# Minibinder variants against a UspA domain-containing protein

Target, a UspA domain-containing protein: MTVLVGYVNNPAGHAALDAGIAQAKKDGKELVVVNASRSAQRSDSYRLGEGELKSVNNYLSRADVEFRVLTLGSEYDPAEQILDTATEVGAELIVLGTRKRTPVGKFLLGSTIQKVILDAEARVLCVKAAH

Starting binder: GKLTKEQMKELEKTPLYKFAMRAGKKRYPGRSEVQFARSLDDDGDIIIVARLIDLDAKEINEFTFIILYDATEEEAKEQYELLKAEYEKENQ

The predicted pose of the binder on its target:
């Protein structure tokens, strides 16, 4: 059984990664970290570059958790990439990063997060960026 | 993720449910549907996603918004309008 993290290299993604690590360790499960983008080209702002990928792998190697990191470049929607991976690996939990809510309780979620929540069979945990 | 039957019963009593149903009908005045999904955030707050669907459209025509389960009607309206504005900005 698997915990899946949808990861991008920003504060929300870092928070989701840490929450995913904690959950996988607590449950004794594998962590699958997915960086899904619309294009295989590096120009996509959500795609991890080579150095960013090395940093994530180093971070996870120190976290005492079994893990895999997947950079899924494809021509279809990042939400579909996350959902397909969750099904393929049998994820019970999908962890996604969100922006902090403002003091008035408003927050913005991208279309990817909305689609994952709508279509996932797995439970979805949204983790807010630190601060 | 899917709501259980019990969760759906509780959702149907909330101001956000009533707002979402009205918003769906206003946005798509012909035949329309509103689907709901649920997640949690890291503070334990319940997040609801509503998908407003135009059943009369020849192609997929839908709008999605995210709101806290405990939102008042006014908060739901403000959040909906914010997300609608962001959608229109991205699709210019």
């Amino acid at each position: 059984m698997t915990v899946l993290v949808g990861y991008v290299n920003n504060p929300a993604g870092h928070a989701a990664l840490d929450a995913g690590i904690a959950q996988a360790k607590k449950d004794g499960k594998e962590l699958v970290v997915v960086n899904a983008s619309r294009s295989a080209q590096r120009s996509d702002s959500y795609r991890l570059g080579e150095g960013e990928l090395k940093s994530v792998n180093n971070y996870l190697s120190r976290a005492d958790v079994e893990f895999r990191v997947l950079t899924l470049g494809s021509e279809y929607d990042p939400a579909e990439q996350i959902l397909d991976t969750a099904t393929e690996v049998g994820a019970e939990l999908i962890v996604l990063g969100t922006r902090k809510r403002t003091p008035v309780g408003k927050f913005l979620l991208g279309s990817t997060i909305q689609k994952v929540i709508l279509d996932a069979e797995a439970r979805v945990l949204c983790v807010k960026a630190a601060h | 993720g899917k709501l259980t039957k019990e969760q759906m019963k509780e959702l149907e009593k909330t101001p956000l449910y009533k707002f979402a149903m009205r918003a769906g009908k206003k946005r798509y005045p012909g035949r329309s549907e509103v689907q709901f999904a649920r997640s949690l955030d890291d503070d334990g707050d319940i997040i609801i996603v509503a998908r407003l669907i135009d059943l009369d459209a020849k192609e997929i025509n839908e709008f999605t918004f995210i709101i806290l389960y405990d939102a008042t009607e006014e908060e739901a309206k403000e959040q909906y309008e914010l997300l609608k504005a962001e959608y229109e900005k991205e699709n210019q």

All structures and binding outcomes here were predicted computationally, and none was measured in an experiment.

## L83Y

Replacing Leu83 with tyrosine in the binder's third helix greatly improved predicted binding. Leucine had rested against target Leu108. Tyrosine kept that contact and hydrogen-bonded to the backbone of target Phe107 and Leu109, while binder Gln79 gained packing against Phe107. A closer fit to this target loop probably helped, and the variant became the parent sequence.

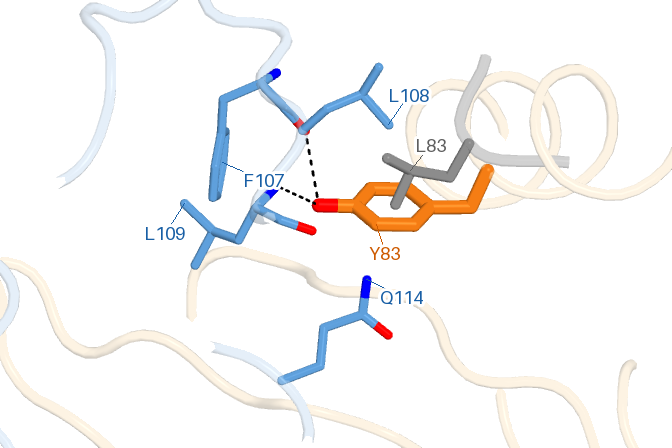
L83Y beside target Phe107, Leu108, Leu109 and Gln114, with the old side chain gray, the new one orange and target residues blue. Each close-up shows one of several predicted models, with close polar atoms joined by dashes; the discussion ignores those that don't recur across predictions.

## L40E

L40E, in the binder's first strand, left predicted binding about the same. Both residues made backbone hydrogen bonds to target Val124 and Cys126. Such strand pairing uses only main-chain atoms, which may explain the tolerance. The parent sequence kept Leu40.

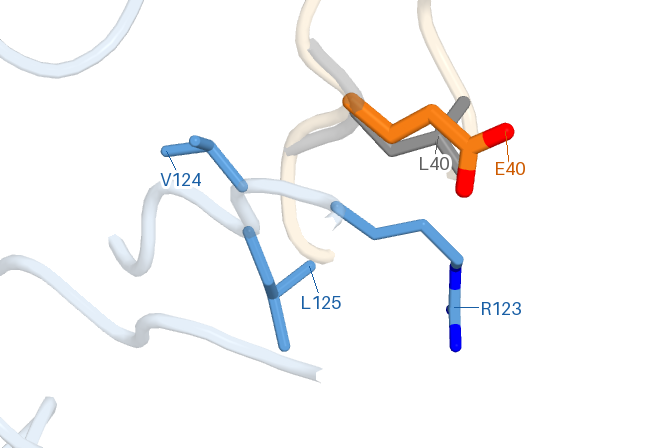
L40E with target Arg123, Val124 and Leu125.

## I47K

With I47K in the binder's second strand, predicted affinity hardly moved. Isoleucine had touched target Cys126, whereas lysine lay against Phe107 and Leu109, close to the like charge of target Lys128. Binder Lys2 gained a salt bridge to target Glu121, but binder Asp41 lost one to Arg101. These changes may have offset each other, and the replacement was not kept.

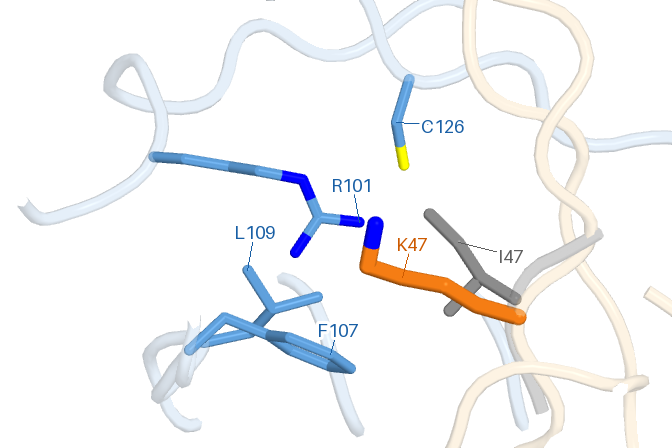
I47K among target Arg101, Phe107, Leu109 and Cys126.

## L82E

The modelled interaction got weaker with L82E in the binder's third helix. Glutamate still met target Leu108, as leucine had, but binder Leu68 lost its packing against target Arg101 and Phe107 amid other shifts. A carboxylate may be a poor neighbor for the nonpolar Leu108. Leu82 stayed in the parent sequence.

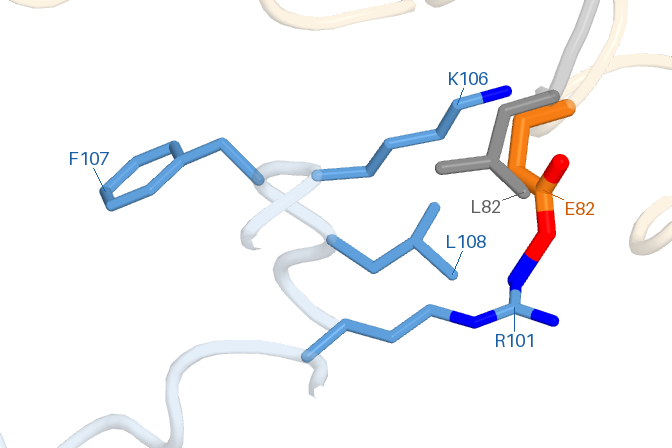
L82E near target Lys106, Phe107 and Leu108.

## D42Q

D42Q, in the loop after the binder's first strand, was predicted to weaken binding. Glutamine preserved aspartate's hydrogen bonds to the backbone of target Cys126 and Lys128, along with the contact to Val127. The salt bridge to Lys128 disappeared, however, as did the one from neighboring binder Asp41. Lost charge pairing was the likely cost, and the variant was set aside.

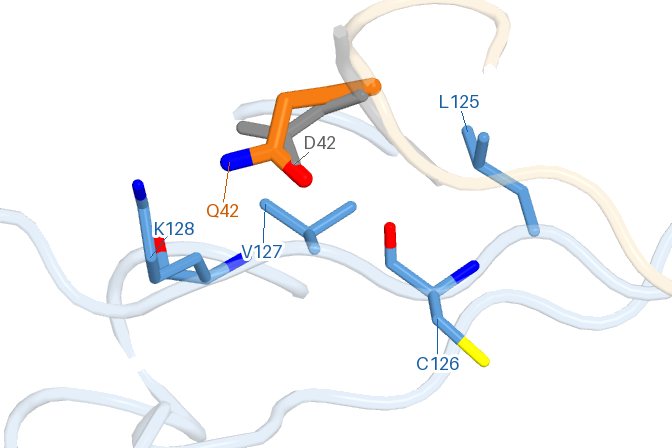
D42Q alongside target Cys126, Val127 and Lys128.

## D45Q

Predicted binding was essentially unchanged by D45Q in the binder's second strand. Aspartate had formed a salt bridge with target Arg101, which glutamine only grazed. That bridge appeared dispensable, perhaps because binder Asp41 also paired with Arg101. The parent sequence stayed as it was.

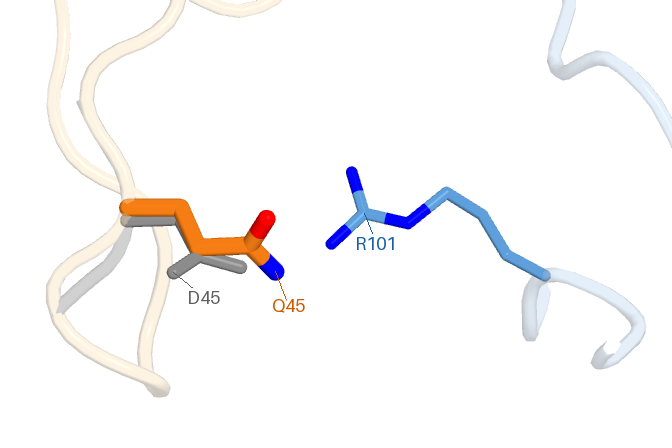
D45Q facing target Arg101.

## Y83I

Predicted affinity fell when binder Tyr83 became isoleucine. The hydrogen bonds to the backbone of target Phe107 and Leu109 vanished, and the new side chain scarcely reached Leu108. Binder Glu78 and Gln79 also lost packing against that loop. A short, beta-branched residue seemed poorly suited to spanning the gap from the helix, so tyrosine was retained.

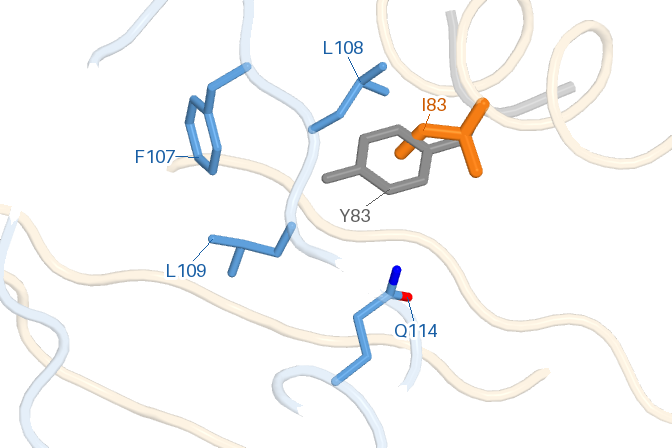
Y83I with target Phe107, Leu108 and Leu109.

## D42V

The variant carrying the loop replacement D42V was expected to be a much weaker binder. Valine kept the main-chain pairing with target Cys126 and touched Leu125 and Val127, but lost both the salt bridge to Lys128 and the hydrogen bond to its backbone. Glutamine had kept that hydrogen bond and cost less, suggesting that both interactions mattered. Binder Asp42 was kept.

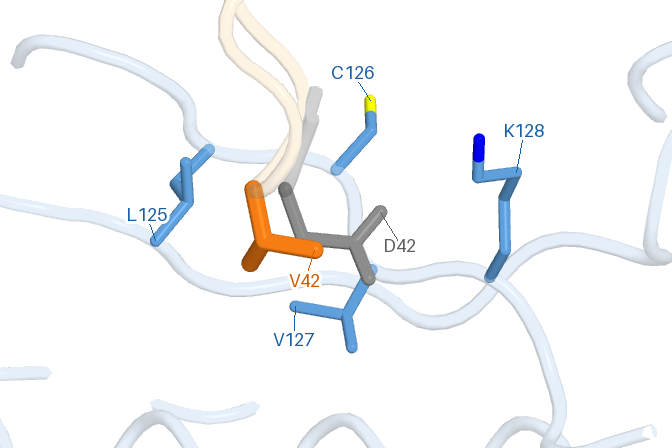
D42V beside target Leu125, Cys126, Val127 and Lys128.

## A37G

Predicted affinity rose with A37G in the binder's first strand. Alanine had sat against Ile117 and Leu118 of the target helix, which glycine hardly contacted, so local packing did not explain the gain. Elsewhere, binder Lys2 acquired a backbone hydrogen bond with target Ala120 and a salt bridge with Glu121. Removing the methyl group may have let the binder's N-terminus settle closer. A37G joined L83Y in the parent sequence.

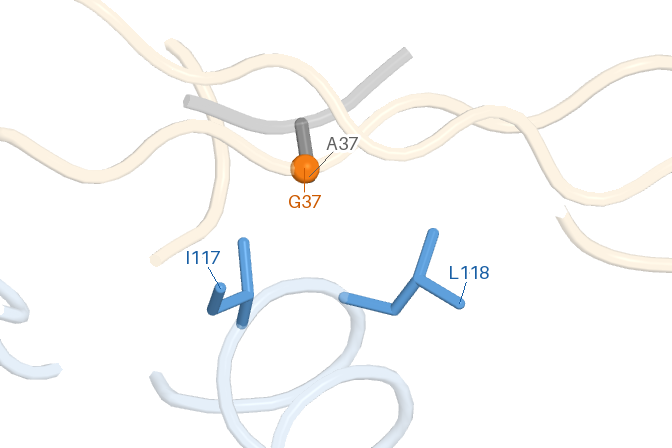
A37G opposite target Ile117 and Leu118.

## S39L

S39L, also in the binder's first strand, sharply reduced predicted binding. Serine had fitted against target Ile117 and Val124 and hydrogen-bonded to the Val124 backbone. Leucine kept the packing and reached Cys126 but lost the hydrogen bond, while binder Asp41 and Ile47 lost their own contacts with Cys126. The larger side chain probably crowded a site suited to a small polar one, and it was not adopted.

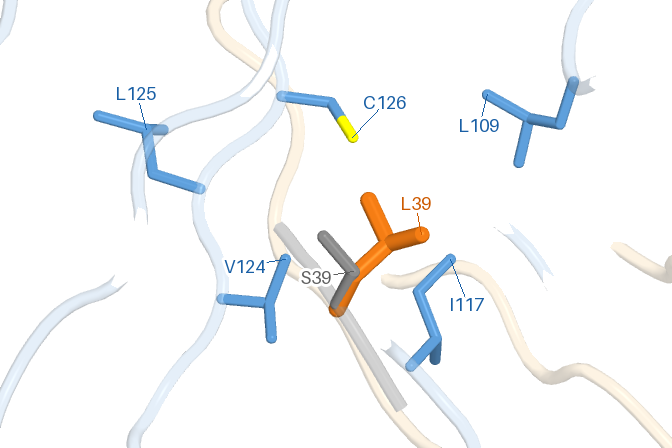
S39L among target Ile117, Val124 and Cys126.

## L40F

The modelled interaction held steady when binder Leu40 became phenylalanine. The backbone bonds to target Val124 and Cys126 persisted, and the ring added contacts with target Leu93, Val124 and Leu125, although binder Ser39 lost its hydrogen bond to Val124. As with glutamate, side-chain identity seemed to matter little here, and leucine remained.

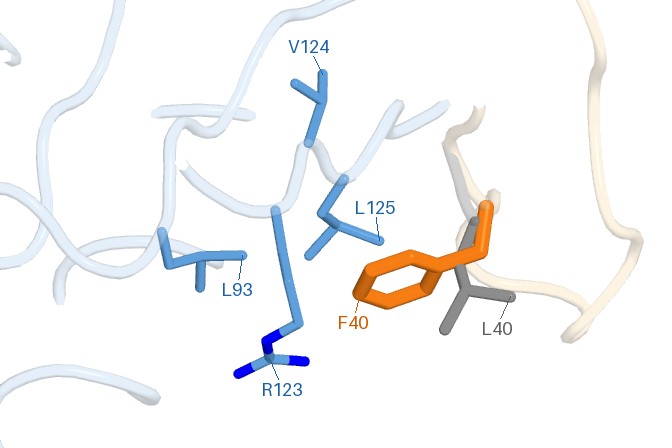
L40F with target Leu93, Val124 and Leu125.

## Y83R

Y83R in the binder's third helix made no clear difference to predicted binding. Arginine had no stable target contact, giving up tyrosine's packing against Leu108 and its hydrogen bonds to the surrounding backbone. The contacts did not explain why this was tolerated when isoleucine, in an earlier parent sequence, was not. Tyr83 was carried on.

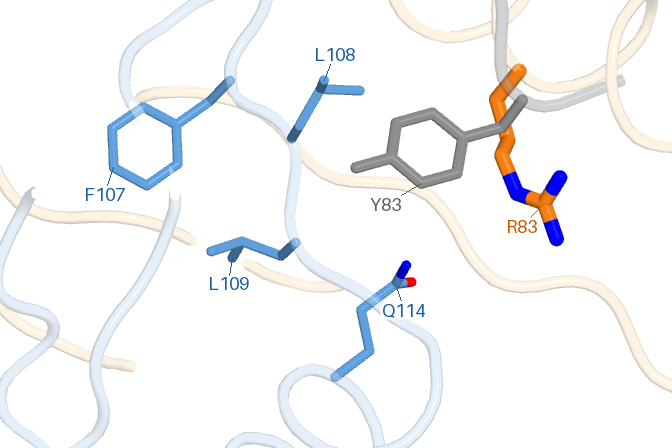
Y83R near target Phe107, Leu108 and Leu109.

## V49Q

Predicted binding was reduced by V49Q in the binder's second strand. Like valine, glutamine contacted target Gln114, Ile117 and Leu118, and it added a hydrogen bond to Gln114, while binder Ile66 lost contact with that residue. The new bond may not have repaid the cost of burying an amide against a largely nonpolar helix face. The parent sequence kept valine.

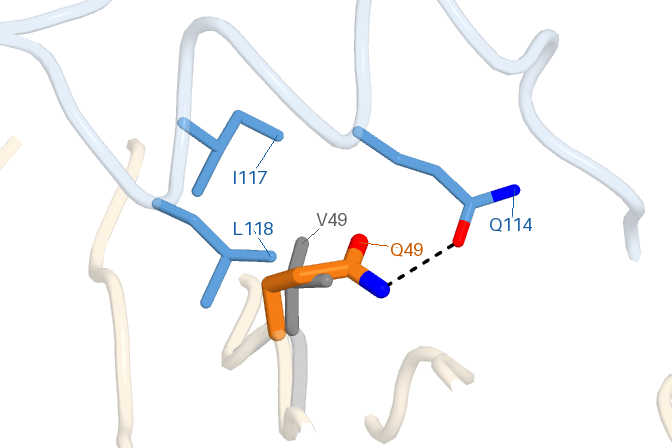
V49Q against target Gln114, Ile117 and Leu118.

## Y83F

Phenylalanine in place of binder Tyr83 left predicted affinity about level. The ring still lay against target Leu108 but could not hydrogen-bond to the backbone of Phe107 and Leu109. Those bonds were therefore unlikely to be the whole reason for tyrosine's advantage over leucine. The replacement was not carried forward.

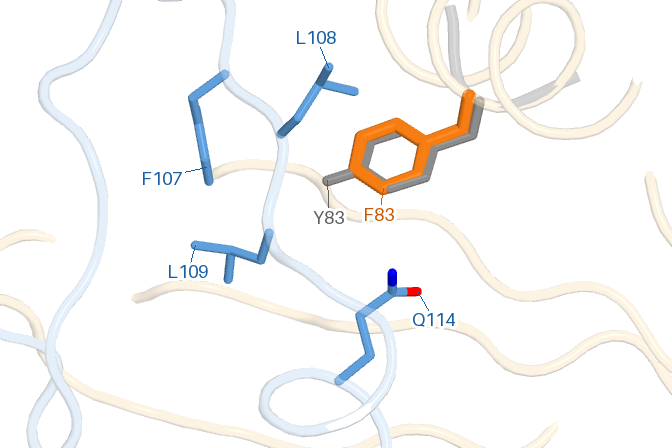
Y83F beside target Phe107, Leu108 and Leu109.

## L68Y

L68Y, in the binder's third strand, was predicted to bind about as well as the parent sequence. Tyrosine reproduced leucine's packing against target Arg101 and Phe107 and added a hydrogen bond to Arg101, while binder Asp41 lost contact with target Cys126. The extra bond brought no evident net benefit, and leucine stayed.

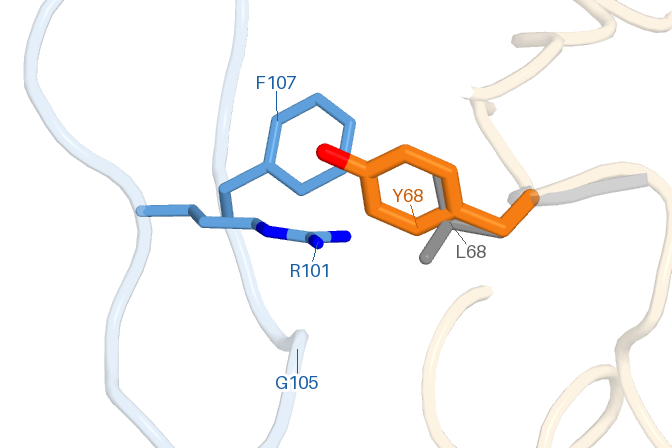
L68Y with target Arg101, Gly105 and Phe107.

## L40E with Gly37

L40E was tried again, now in the parent sequence containing Gly37, and predicted binding was again unchanged. Glutamate made the same backbone hydrogen bonds to target Val124 and Cys126 as leucine, consistent with a position that works through its main chain. It was not kept.

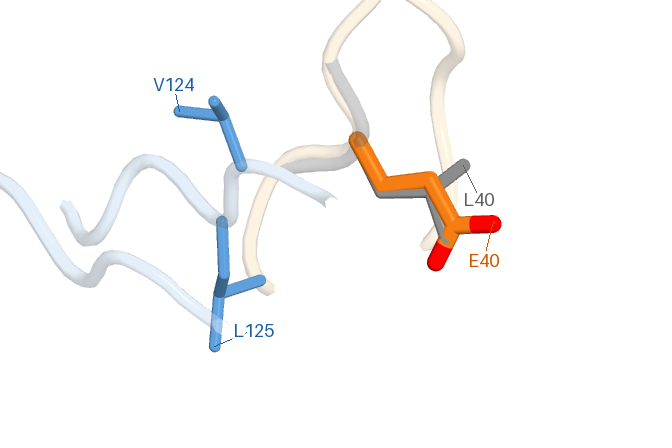
L40E alongside target Val124 and Leu125.

## I66A

The modelled interaction got stronger with I66A in the binder's third strand. Alanine kept isoleucine's contacts with target Phe107 and Leu109 but not with Gln114, which gained a hydrogen bond to the backbone of binder Phe65. Binder Thr64 also picked up packing against target Leu118, and binder Gln79 against Phe107. The smaller side chain may have allowed the sheet to approach more closely. I66A entered the parent sequence.

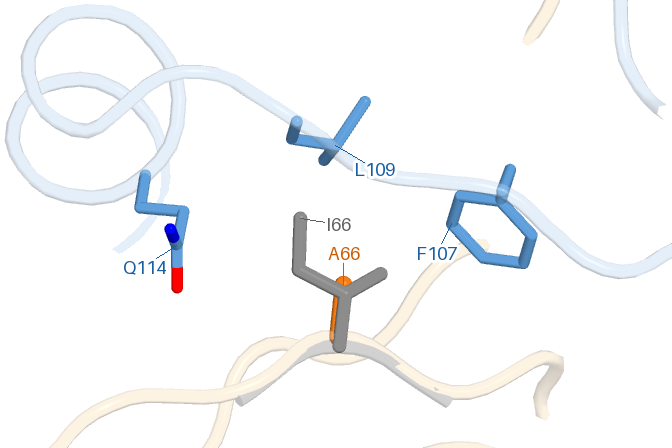
I66A among target Phe107, Leu109 and Gln114.

## D43S

D43S, in the loop between the binder's first two strands, had little effect on predicted affinity. A salt bridge to target Lys128 gave way to a hydrogen bond with the same residue. With binder Asp41 and Asp42 already pairing with that lysine, this charge was probably redundant. The parent sequence was left alone.

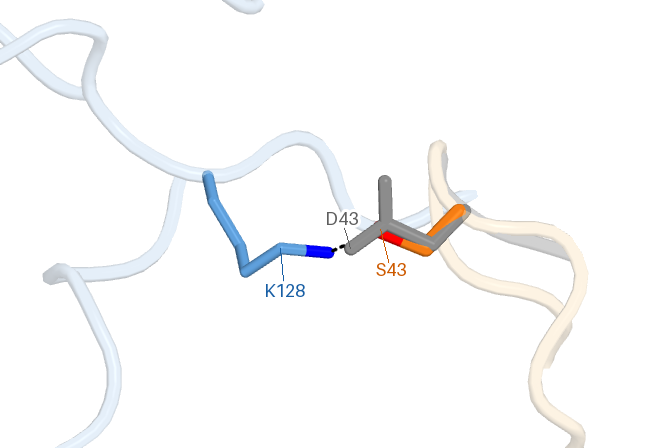
D43S facing target Lys128.

## L82A

Shortening Leu82 to alanine in the binder's third helix left predicted binding much as before. Alanine only brushed target Leu108, which leucine had packed against, and binder Glu86 lost its contact there too. This suggested that the penalty for L82E came from introducing glutamate more than from removing leucine. The replacement was not adopted.

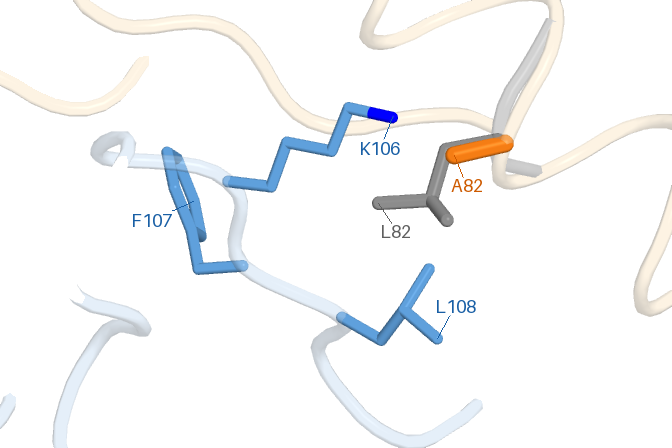
L82A near target Lys106, Phe107 and Leu108.

## A37G/I66A/L83Y

The best design overall combined A37G/I66A/L83Y. It was expected to be a far stronger binder than the starting sequence, and its interface was modelled with confidence.

Final binder: GKLTKEQMKELEKTPLYKFAMRAGKKRYPGRSEVQFGRSLDDDGDIIIVARLIDLDAKEINEFTFAILYDATEEEAKEQYELYKAEYEKENQ

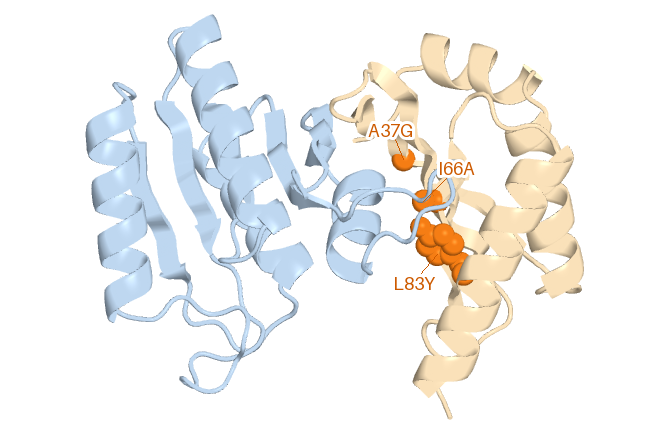
The whole final complex, with the target pale blue, the binder pale orange and the A37G/I66A/L83Y replacements as orange spheres.

## What the predictions favored

The predictions favored a binder that paired with the target strand at Val124 and Cys126 through the backbone of binder positions 40 and 42. Position 40 accepted leucine, glutamate or phenylalanine, whereas position 39 did far better with a small hydrogen-bonding serine than with leucine. Binder Asp42, which engaged both the charge and the backbone of target Lys128, was preferred to glutamine and especially to valine. Binder Asp43 and Asp45 could each lose their charge.

Against the target helix and the loop before it, the predictions preferred compact binder residues: glycine at 37, nonpolar valine at 49 and alanine at 66. Binder position 83 did well with an aromatic ring against target Leu108, although arginine was also tolerated.

The binder residues to avoid were leucine at 39, glutamine or valine at 42, glutamine at 49, glutamate at 82, and leucine or isoleucine at 83. Extra contacts from larger side chains at 40 and 68 brought no predicted gain.